# Nanobody variants against ribosomal protein bL9

The nanobody covered a surface of large ribosomal subunit protein bL9 formed mainly by β-strands near the C terminus, with adjoining loops and one helix residue at the rim. The patch mixed hydrophobic side chains with glutamates and lysines.

Target sequence: MKVLLLEDVKNLGKAGEVCEVKDGYGNNFLIANQKAKLATNEVINKYKAEVKKKAEKEALEKAQKLQMVETLQTITLTIHKKVGANGSLFGAITKEEITERLKEQHASLNLDKKDIELKHPIKSTGIYEIEVKLGSGVVGVFKIDVVAE

Starting nanobody: AVQLQASGGGFVQPGGSLRLSCAASGFTDNNYGMGWFRQAPGKEREFVSYIRSSGDITYYADSVKGRFTISRDNSKNTVYLQMNSLRAEDTATYYCAKVGKPGPIDHEDNVDYWGQGTQVTVSS

Computed backbone of the complex, before any changes:
Amino acid sequence: MKVLLLEDVKNLGKAGEVCEVKDGYGNNFLIANQKAKLATNEVINKYKAEVKKKAEKEALEKAQKLQMVETLQTITLTIHKKVGANGSLFGAITKEEITERLKEQHASLNLDKKDIELKHPIKSTGIYEIEVKLGSGVVGVFKIDVVAE
Amino acid sequence: AVQLQASGGGFVQPGGSLRLSCAASGFTDNNYGMGWFRQAPGKEREFVSYIRSSGDITYYADSVKGRFTISRDNSKNTVYLQMNSLRAEDTATYYCAKVGKPGPIDHEDNVDYWGQGTQVTVSS
């Protein structure tokens, strides 16, 4: 029987390839486990259309993420904090506070605290780079300016 | 050995231009921020400019914004500071710096490695 592979199968082929296999192996392993489909013209054409649509969607999502990177580069959030006698902040700035300030000033960004990478709590005044994980290996960066009240 | 080699300083009249270079060697990669600081005689060292490893994010002290441009060429591991419209107040020893410690990018306390200074003198 001819089958269209839906995923890479070791010692047989890659996703999207049409392979000839014994009927038992095709039906009871590949098709039953959703690793392949019967290779009819209809199935092949539907698979090609789905792959094309998925690739177009992924390209659009990546373009949107790259536009977000450019937008973030233009942002400097100013955060006013009380400082102690030694110039340290009374309370460290956290991902939560950064996320809240972004939502207040740039609500369209729709960023979550889990997307913010803050390796160390911010405990002093100055300019900081803040990394944002946007998915698919895309990382954006914006700046905050921590100023004494 | 890790080294930062700053060059391009000199004597220039007010309104003139200079271009500083900072060549980095001995680092395992170029995935680090770079900055310029300066120190005038009798003054504390102050922040001038910063550039992120990718070269796409820069920051400038207010006193030099619009006159100075920082850039980098990662294929040469070199950072540049184009200084235009120079003023007498820009007279200082200029230090390039690798910014890699946790903390703000504009504070010298967060510099991992300092280059040797290069003198810039702006006088009529």

All structures and outcomes here were computed predictions, and none was checked by experiment. Residues are numbered sequentially along each chain, without an antibody numbering scheme.

At the start, the binder's CDR2 loop lay against target Gln73, Ile127, Glu129, Glu131 and Val141, while CDR3 met target His120 and ran along Gly126 to Glu129. Each mutant was built on, and compared with, the parent sequence, meaning the best design up to that point. All swaps were in the binder.

## 1. D56A+P104I+D106N

Predicted binding by D56A+P104I+D106N trailed that of the parent sequence. Binder Asp56 had hydrogen-bonded to target Gln73, Pro104 had rested on target Gly126 and Tyr128, and Asp106 had bonded to the backbone of target Ile127. The mutant could not be placed reliably, and no single swap could be blamed.

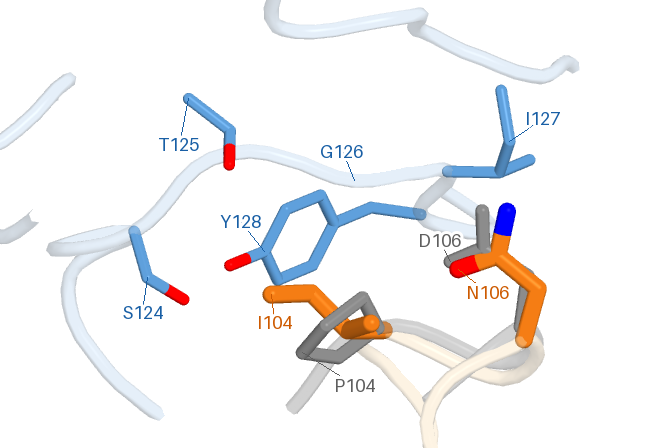
P104I and D106N overlaid on the parent pose near target Gly126, Ile127 and Tyr128, with old side chains gray, new ones orange and target residues blue. The close-ups each come from a single predicted structure, whose polar contacts are dashed; the text follows the consensus of the predictions, so the two can differ.

## 2. H107N

H107N showed a loss in computed affinity. Binder His107 had only grazed target Thr125 and Gly126, yet asparagine left the binding mode uncertain. Such light contact did not explain the loss.

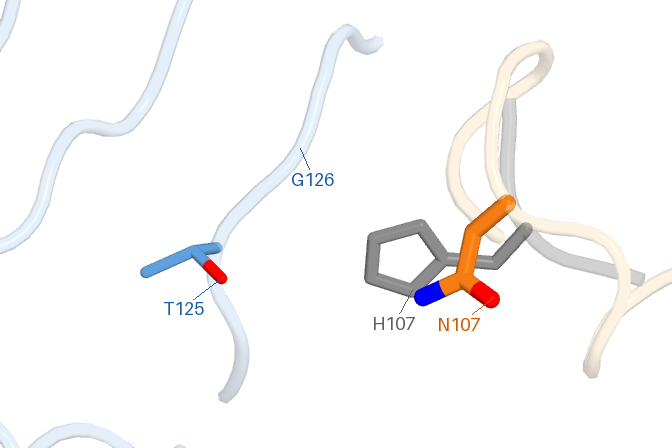
H107N beside target Thr125 and Gly126.

## 3. R52Q

The R52Q mutant, modelled with the target, was seemingly a much weaker binder. Binder Arg52 had formed salt bridges with target Glu129 and Glu131 and leaned on Val141. Glutamine gave no dependable pose, probably because it kept much of the bulk without the charge that suited this acidic spot.

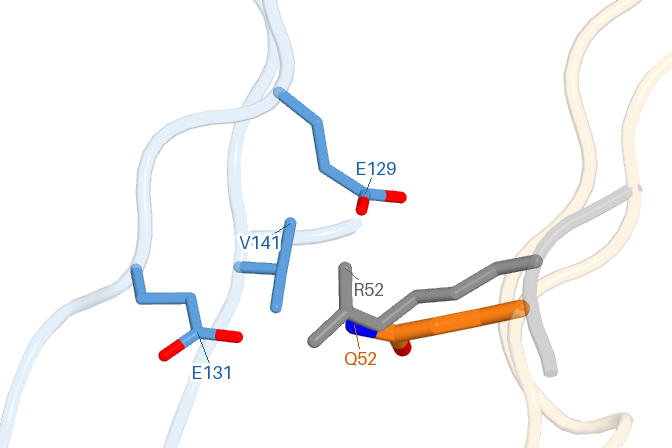
R52Q near target Glu129, Glu131 and Val141.

## 4. I57E+Y59E+D106Y

With I57E+Y59E+D106Y introduced, binding was predicted to weaken sharply. Binder Ile57 had touched target Gln73 and Val141, while Tyr59 and Asp106 had both met target Ile127. No clear complex emerged. Glutamates were plausibly poor partners for hydrophobic surface beside acidic residues, although the bulky Tyr106 may also have contributed.

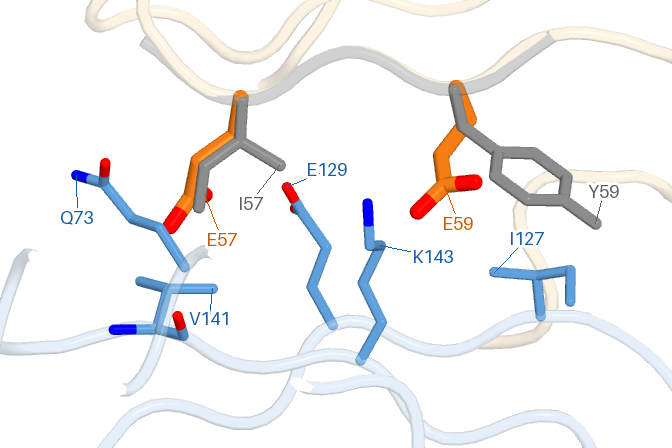
I57E and Y59E overlaid on the parent pose near target Gln73, Ile127 and Val141.

## 5. R52Y+D56S

The predicted effect of R52Y+D56S was much weaker binding. Tyrosine could not reproduce the salt bridges from binder Arg52 to target Glu129 and Glu131, and serine replaced the aspartate that had bonded to target Gln73. The mutant's position was unresolved, but the result fitted the cost of a neutral side chain seen with R52Q.

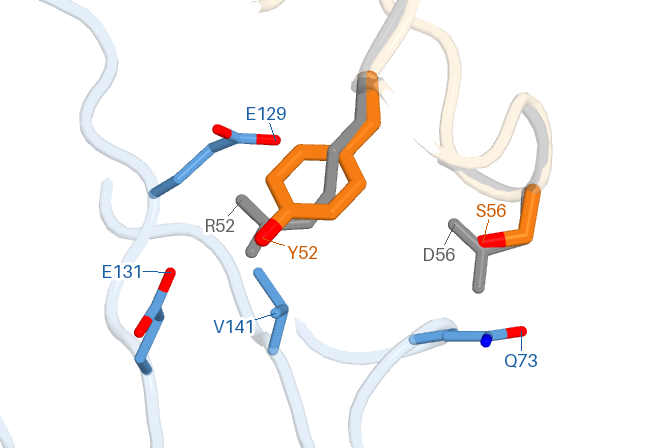
R52Y and D56S overlaid on the parent pose near target Gln73, Glu129 and Glu131.

## 6. R52G+P102G

Given R52G+P102G, expected binding was greatly improved, and this mutant became the parent sequence. Binder Gly52 gave up the salt bridges and only brushed target Glu129. Gly102 lost the proline's contact with target His120 and lightly touched target Tyr128. Elsewhere, binder Ile57 gained packing against target Glu129 and Lys143, while binder Ile105 lost its contact with Glu129.

Removing the arginine may have let CDR2 settle more snugly, which would mean its charge had only partly compensated for its bulk. Added flexibility in CDR3 could also have helped, since neither swap was tested alone.

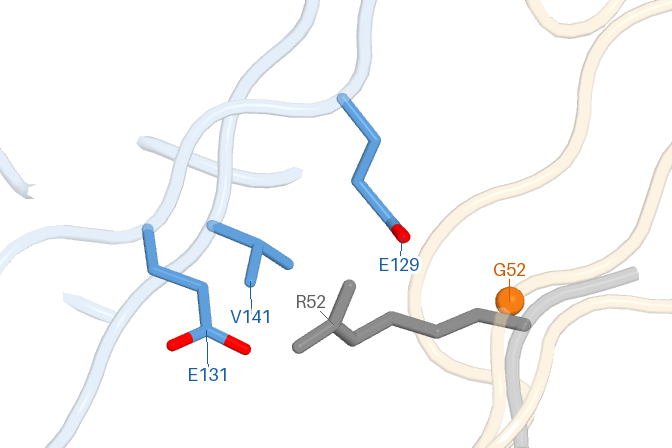
R52G near target Glu129, Glu131 and Val141.

## 7. P104V+H107S

Modelled binding by P104V+H107S fell short of the new parent's. Binder Pro104 had sat on target Gly126 and Tyr128, and His107 had by now gained a hydrogen bond to the backbone of target Thr125. The mutant adopted a different pose, with Val104 against target Lys62 and Ser107 lacking a stable partner. One or both original residues apparently helped hold CDR3 in place.

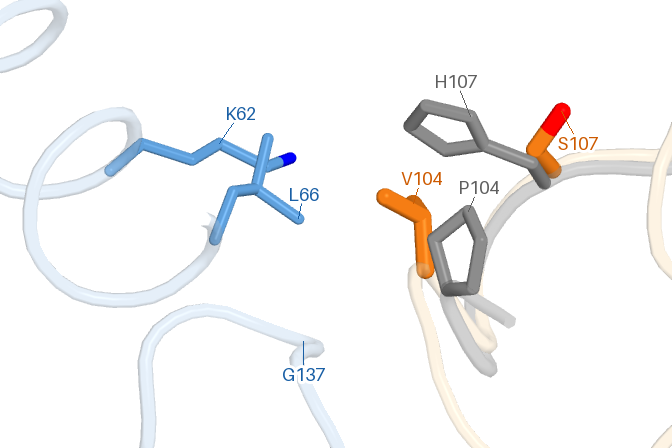
P104V and H107S near target Lys62, Leu66 and Gly137, with the parent overlaid on the new pose.

## 8. G52S

G52S brought a large loss in computed affinity. Like glycine, serine scarcely touched target Glu129, but binder Asp56 lost its hydrogen bond and packing with target Gln73. This suggested that CDR2 depended on the room or backbone freedom that glycine allowed.

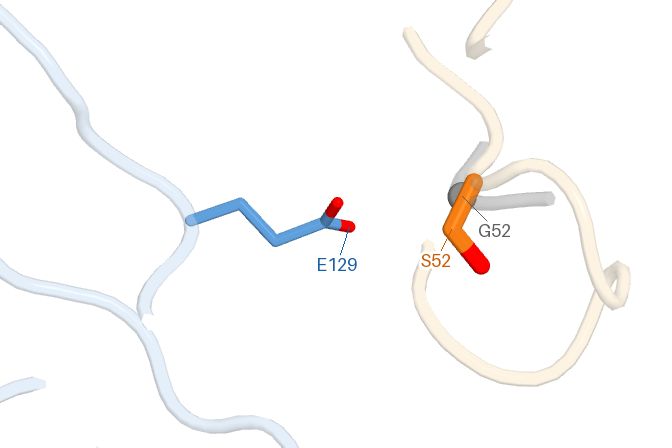
G52S beside target Glu129.

## 9. D106R

The D106R mutant appeared in modelling to be a far weaker binder. Binder Asp106 had lain against target Ile127 and hydrogen-bonded to its backbone. Arginine, which gave no reliable pose, was probably too long for this position, and its side chain could not stand in as a hydrogen-bond acceptor.

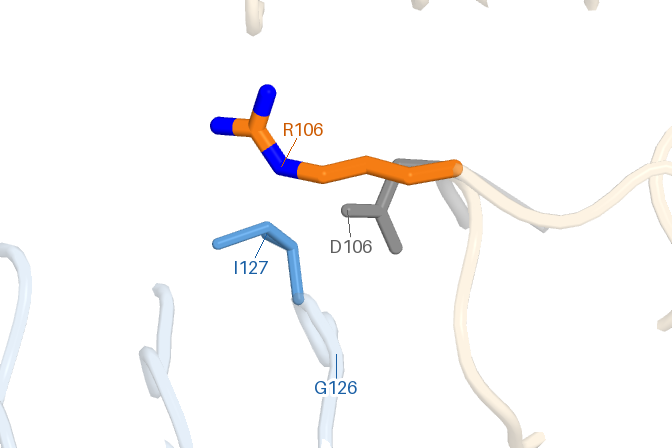
D106R overlaid on the parent pose beside target Gly126 and Ile127.

## 10. P104R

When P104R was introduced, predicted binding weakened greatly. The proline's packing on target Gly126 and Tyr128 gave way to a shifted pose that put Arg104 near the like-charged target Lys62. Binder Ile57 and Tyr59 came off target Gln73 and Lys143, respectively, and His107 lost its bond to target Thr125. The compact proline thus seemed to support the placement of both loops.

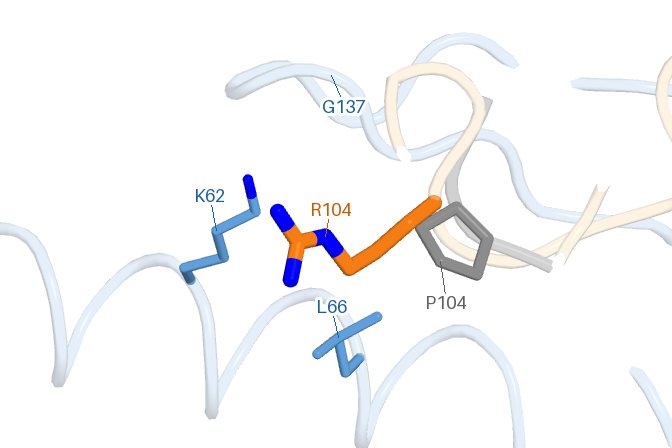
P104R near target Lys62, Leu66 and Gly137, with the parent overlaid on the new pose.

## 11. Y50R

The expected effect of Y50R was much weaker binding. Binder Tyr50 had both packed against and hydrogen-bonded to target Glu129. Arginine offered a complementary charge but produced no convincing complex, suggesting that the fit of the ring and its hydroxyl mattered more.

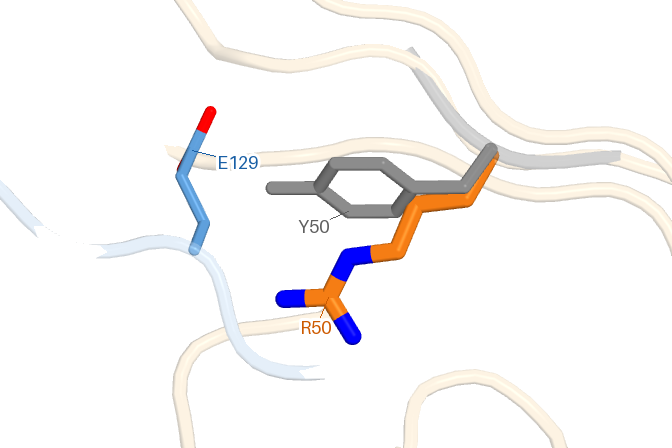
Y50R overlaid on the parent pose beside target Glu129.

## 12. Y59N+G103E

Given Y59N+G103E, predicted binding was greatly diminished. Binder Tyr59 had covered target Ile127 and Lys143, and Gly103 had skimmed target Ile127 and Tyr128. With no trustworthy pose, the cause could have been lost aromatic packing, crowding by the new glutamate, or both.

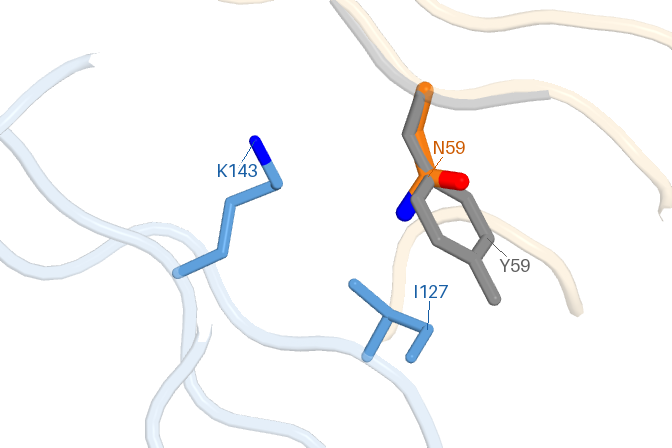
Y59N overlaid on the parent pose near target Ile127 and Lys143.

## 13. G52Y+I105M+D106N

Computed binding by G52Y+I105M+D106N lagged far behind that of the parent sequence. Binder Ile105 had paired backbone to backbone with target Ile127, which Asp106 also held. The mutant's placement was uncertain. Tyrosine at 52 was a reasonable suspect, since even serine had been costly there, but its effect was not isolated.

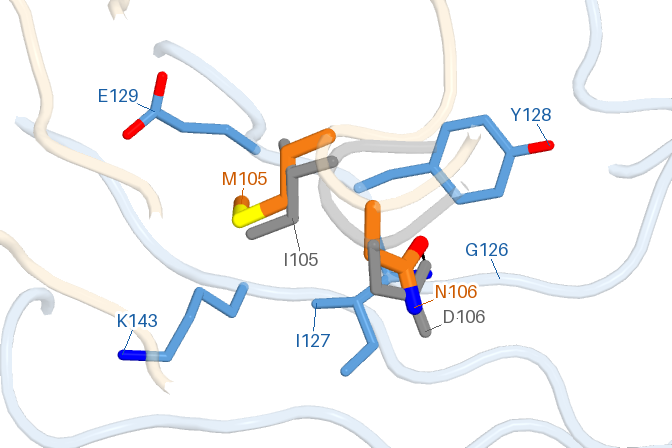
I105M and D106N near target Gly126, Ile127, Tyr128 and Glu129.

## 14. D56A

D56A showed a gain in predicted affinity and joined R52G+P102G in the parent sequence. Binder Ala56 kept the packing against target Gln73 while giving up the aspartate's hydrogen bond. That bond may not have repaid the cost of drawing a charged group partly out of water. The same swap had been part of mutant 1, where its companions or the different parent presumably outweighed any benefit.

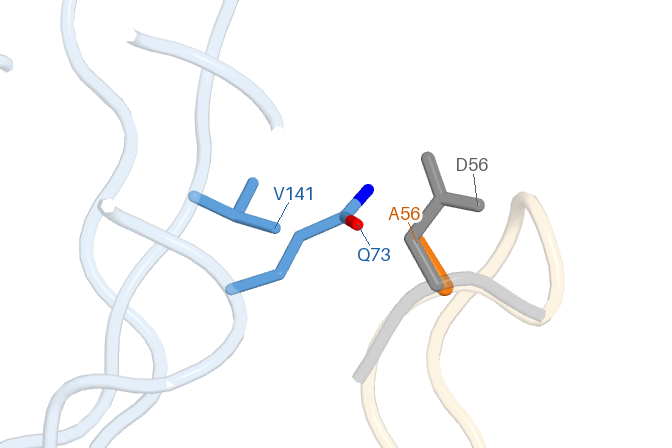
D56A near target Gln73 and Val141.

## 15. I57K+H107F

Modelled with the target, I57K+H107F looked like a much weaker binder. Binder Ile57 had nestled among target Glu129, Val141, Phe142 and Lys143, where lysine would bring charge onto hydrophobic surface and near another lysine. Phenylalanine could not make the side-chain hydrogen bond available to His107 at target Thr125. Either change might have explained the lack of a settled pose.

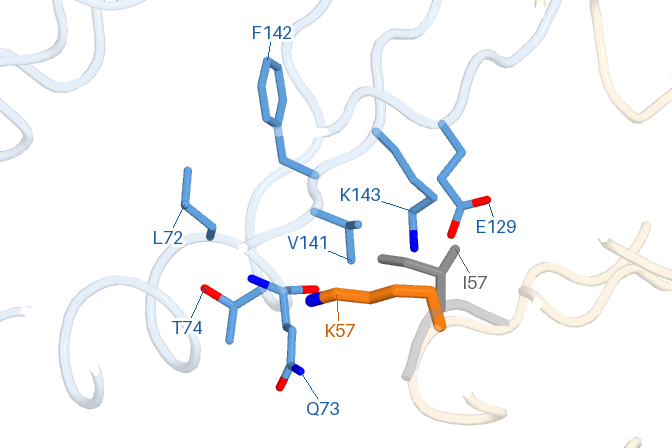
I57K overlaid on the parent pose near target Glu129, Val141, Phe142 and Lys143.

## 16. Y59W+G102D+D106N

With Y59W+G102D+D106N introduced, binding was predicted to improve, and all three swaps were carried forward. Binder Trp59 kept the tyrosine's contacts with target Ile127 and Lys143 and extended to Thr76. Asp102 lay against target Lys119, whereas glycine had only grazed target Tyr128. Asn106 preserved the packing and hydrogen bond with target Ile127, although both it and binder His107 lost packing on target Gly126.

The larger ring and the acid beside a lysine were both plausible sources of the gain, but their shares could not be separated.

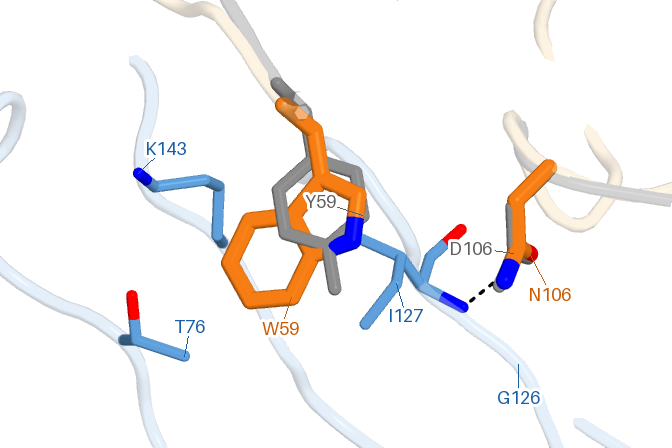
Y59W and D106N near target Thr76, Gly126, Ile127 and Lys143.

## 17. D102L+P104M+I105T

The computed effect of D102L+P104M+I105T was far weaker binding. The swaps removed the binder's acid beside target Lys119, its proline on target Gly126 and Tyr128, and some hydrophobic bulk against target Ile127. No pose was well supported. The result echoed earlier replacements of Pro104, though any of the swaps could have contributed.

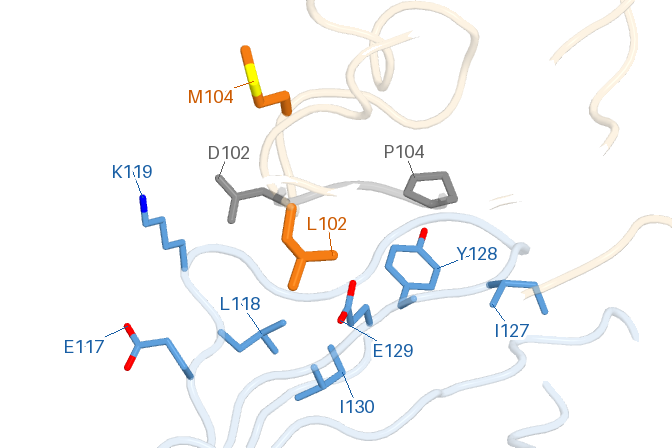
D102L and P104M overlaid on the parent pose near target Lys119, Ile127 and Tyr128.

## 18. G103Y+P104Y+H107S

Given G103Y+P104Y+H107S, expected binding was sharply diminished. Two large rings replaced the compact Gly103 and Pro104 of the binder near target Tyr128, and serine replaced the histidine bonded to target Thr125. Crowding and a lost hydrogen bond were plausible causes, but there was no reliable structure to confirm either.

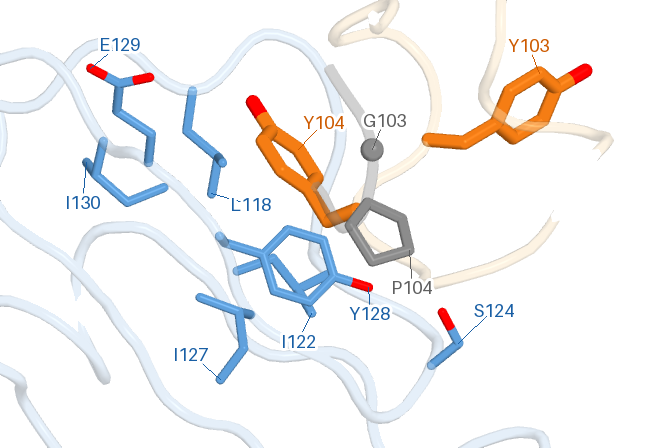
G103Y and P104Y overlaid on the parent pose near target Ile122, Ile127 and Tyr128.

## The best design

Mutant 16 was the best overall. It carried R52G+D56A+Y59W+P102D+D106N relative to the start and was predicted to bind far more strongly.

Final sequence: AVQLQASGGGFVQPGGSLRLSCAASGFTDNNYGMGWFRQAPGKEREFVSYIGSSGAITWYADSVKGRFTISRDNSKNTVYLQMNSLRAEDTATYYCAKVGKDGPINHEDNVDYWGQGTQVTVSS

Its interface was modelled with confidence and also included a salt bridge from binder Lys101 to target Glu131.

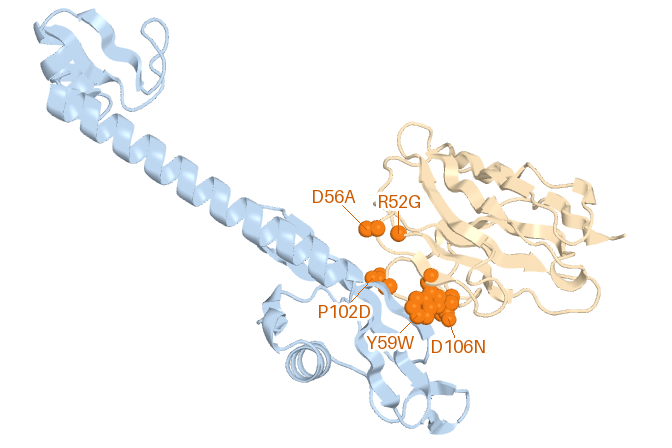
The whole final complex, with the target pale blue, the binder pale orange and side chains that differ from the start as orange spheres.

## What this target wants from a binder

In CDR3, the predictions favored a close fit along the target strand. Binder Pro104 sat on target Gly126 and Tyr128, Ile105 paired with the backbone of target Ile127, and His107 bonded to the backbone of target Thr125. Position 106 suited a short hydrogen-bonding side chain, Asp or Asn. Binder Lys101 and Asp102 faced opposite charges at target Glu131 and Lys119, though neither was tested alone.

In CDR2, they favored Tyr50 against target Glu129, glycine at 52, and a small, neutral alanine at 56. Hydrophobic Ile57 lay by target Val141, and an aromatic ring at 59 covered target Ile127 and Lys143.

The predictions argued against replacing binder Pro104 or His107, putting a neutral side chain at 52, and placing arginine at 50, 104 or 106. Charges at 57 or 59 and larger residues at 103 also fared badly, though only in combination with other swaps. Overall, they favored snug packing and hydrogen bonds to the target's backbone, even where a side-chain salt bridge or hydrogen bond was given up.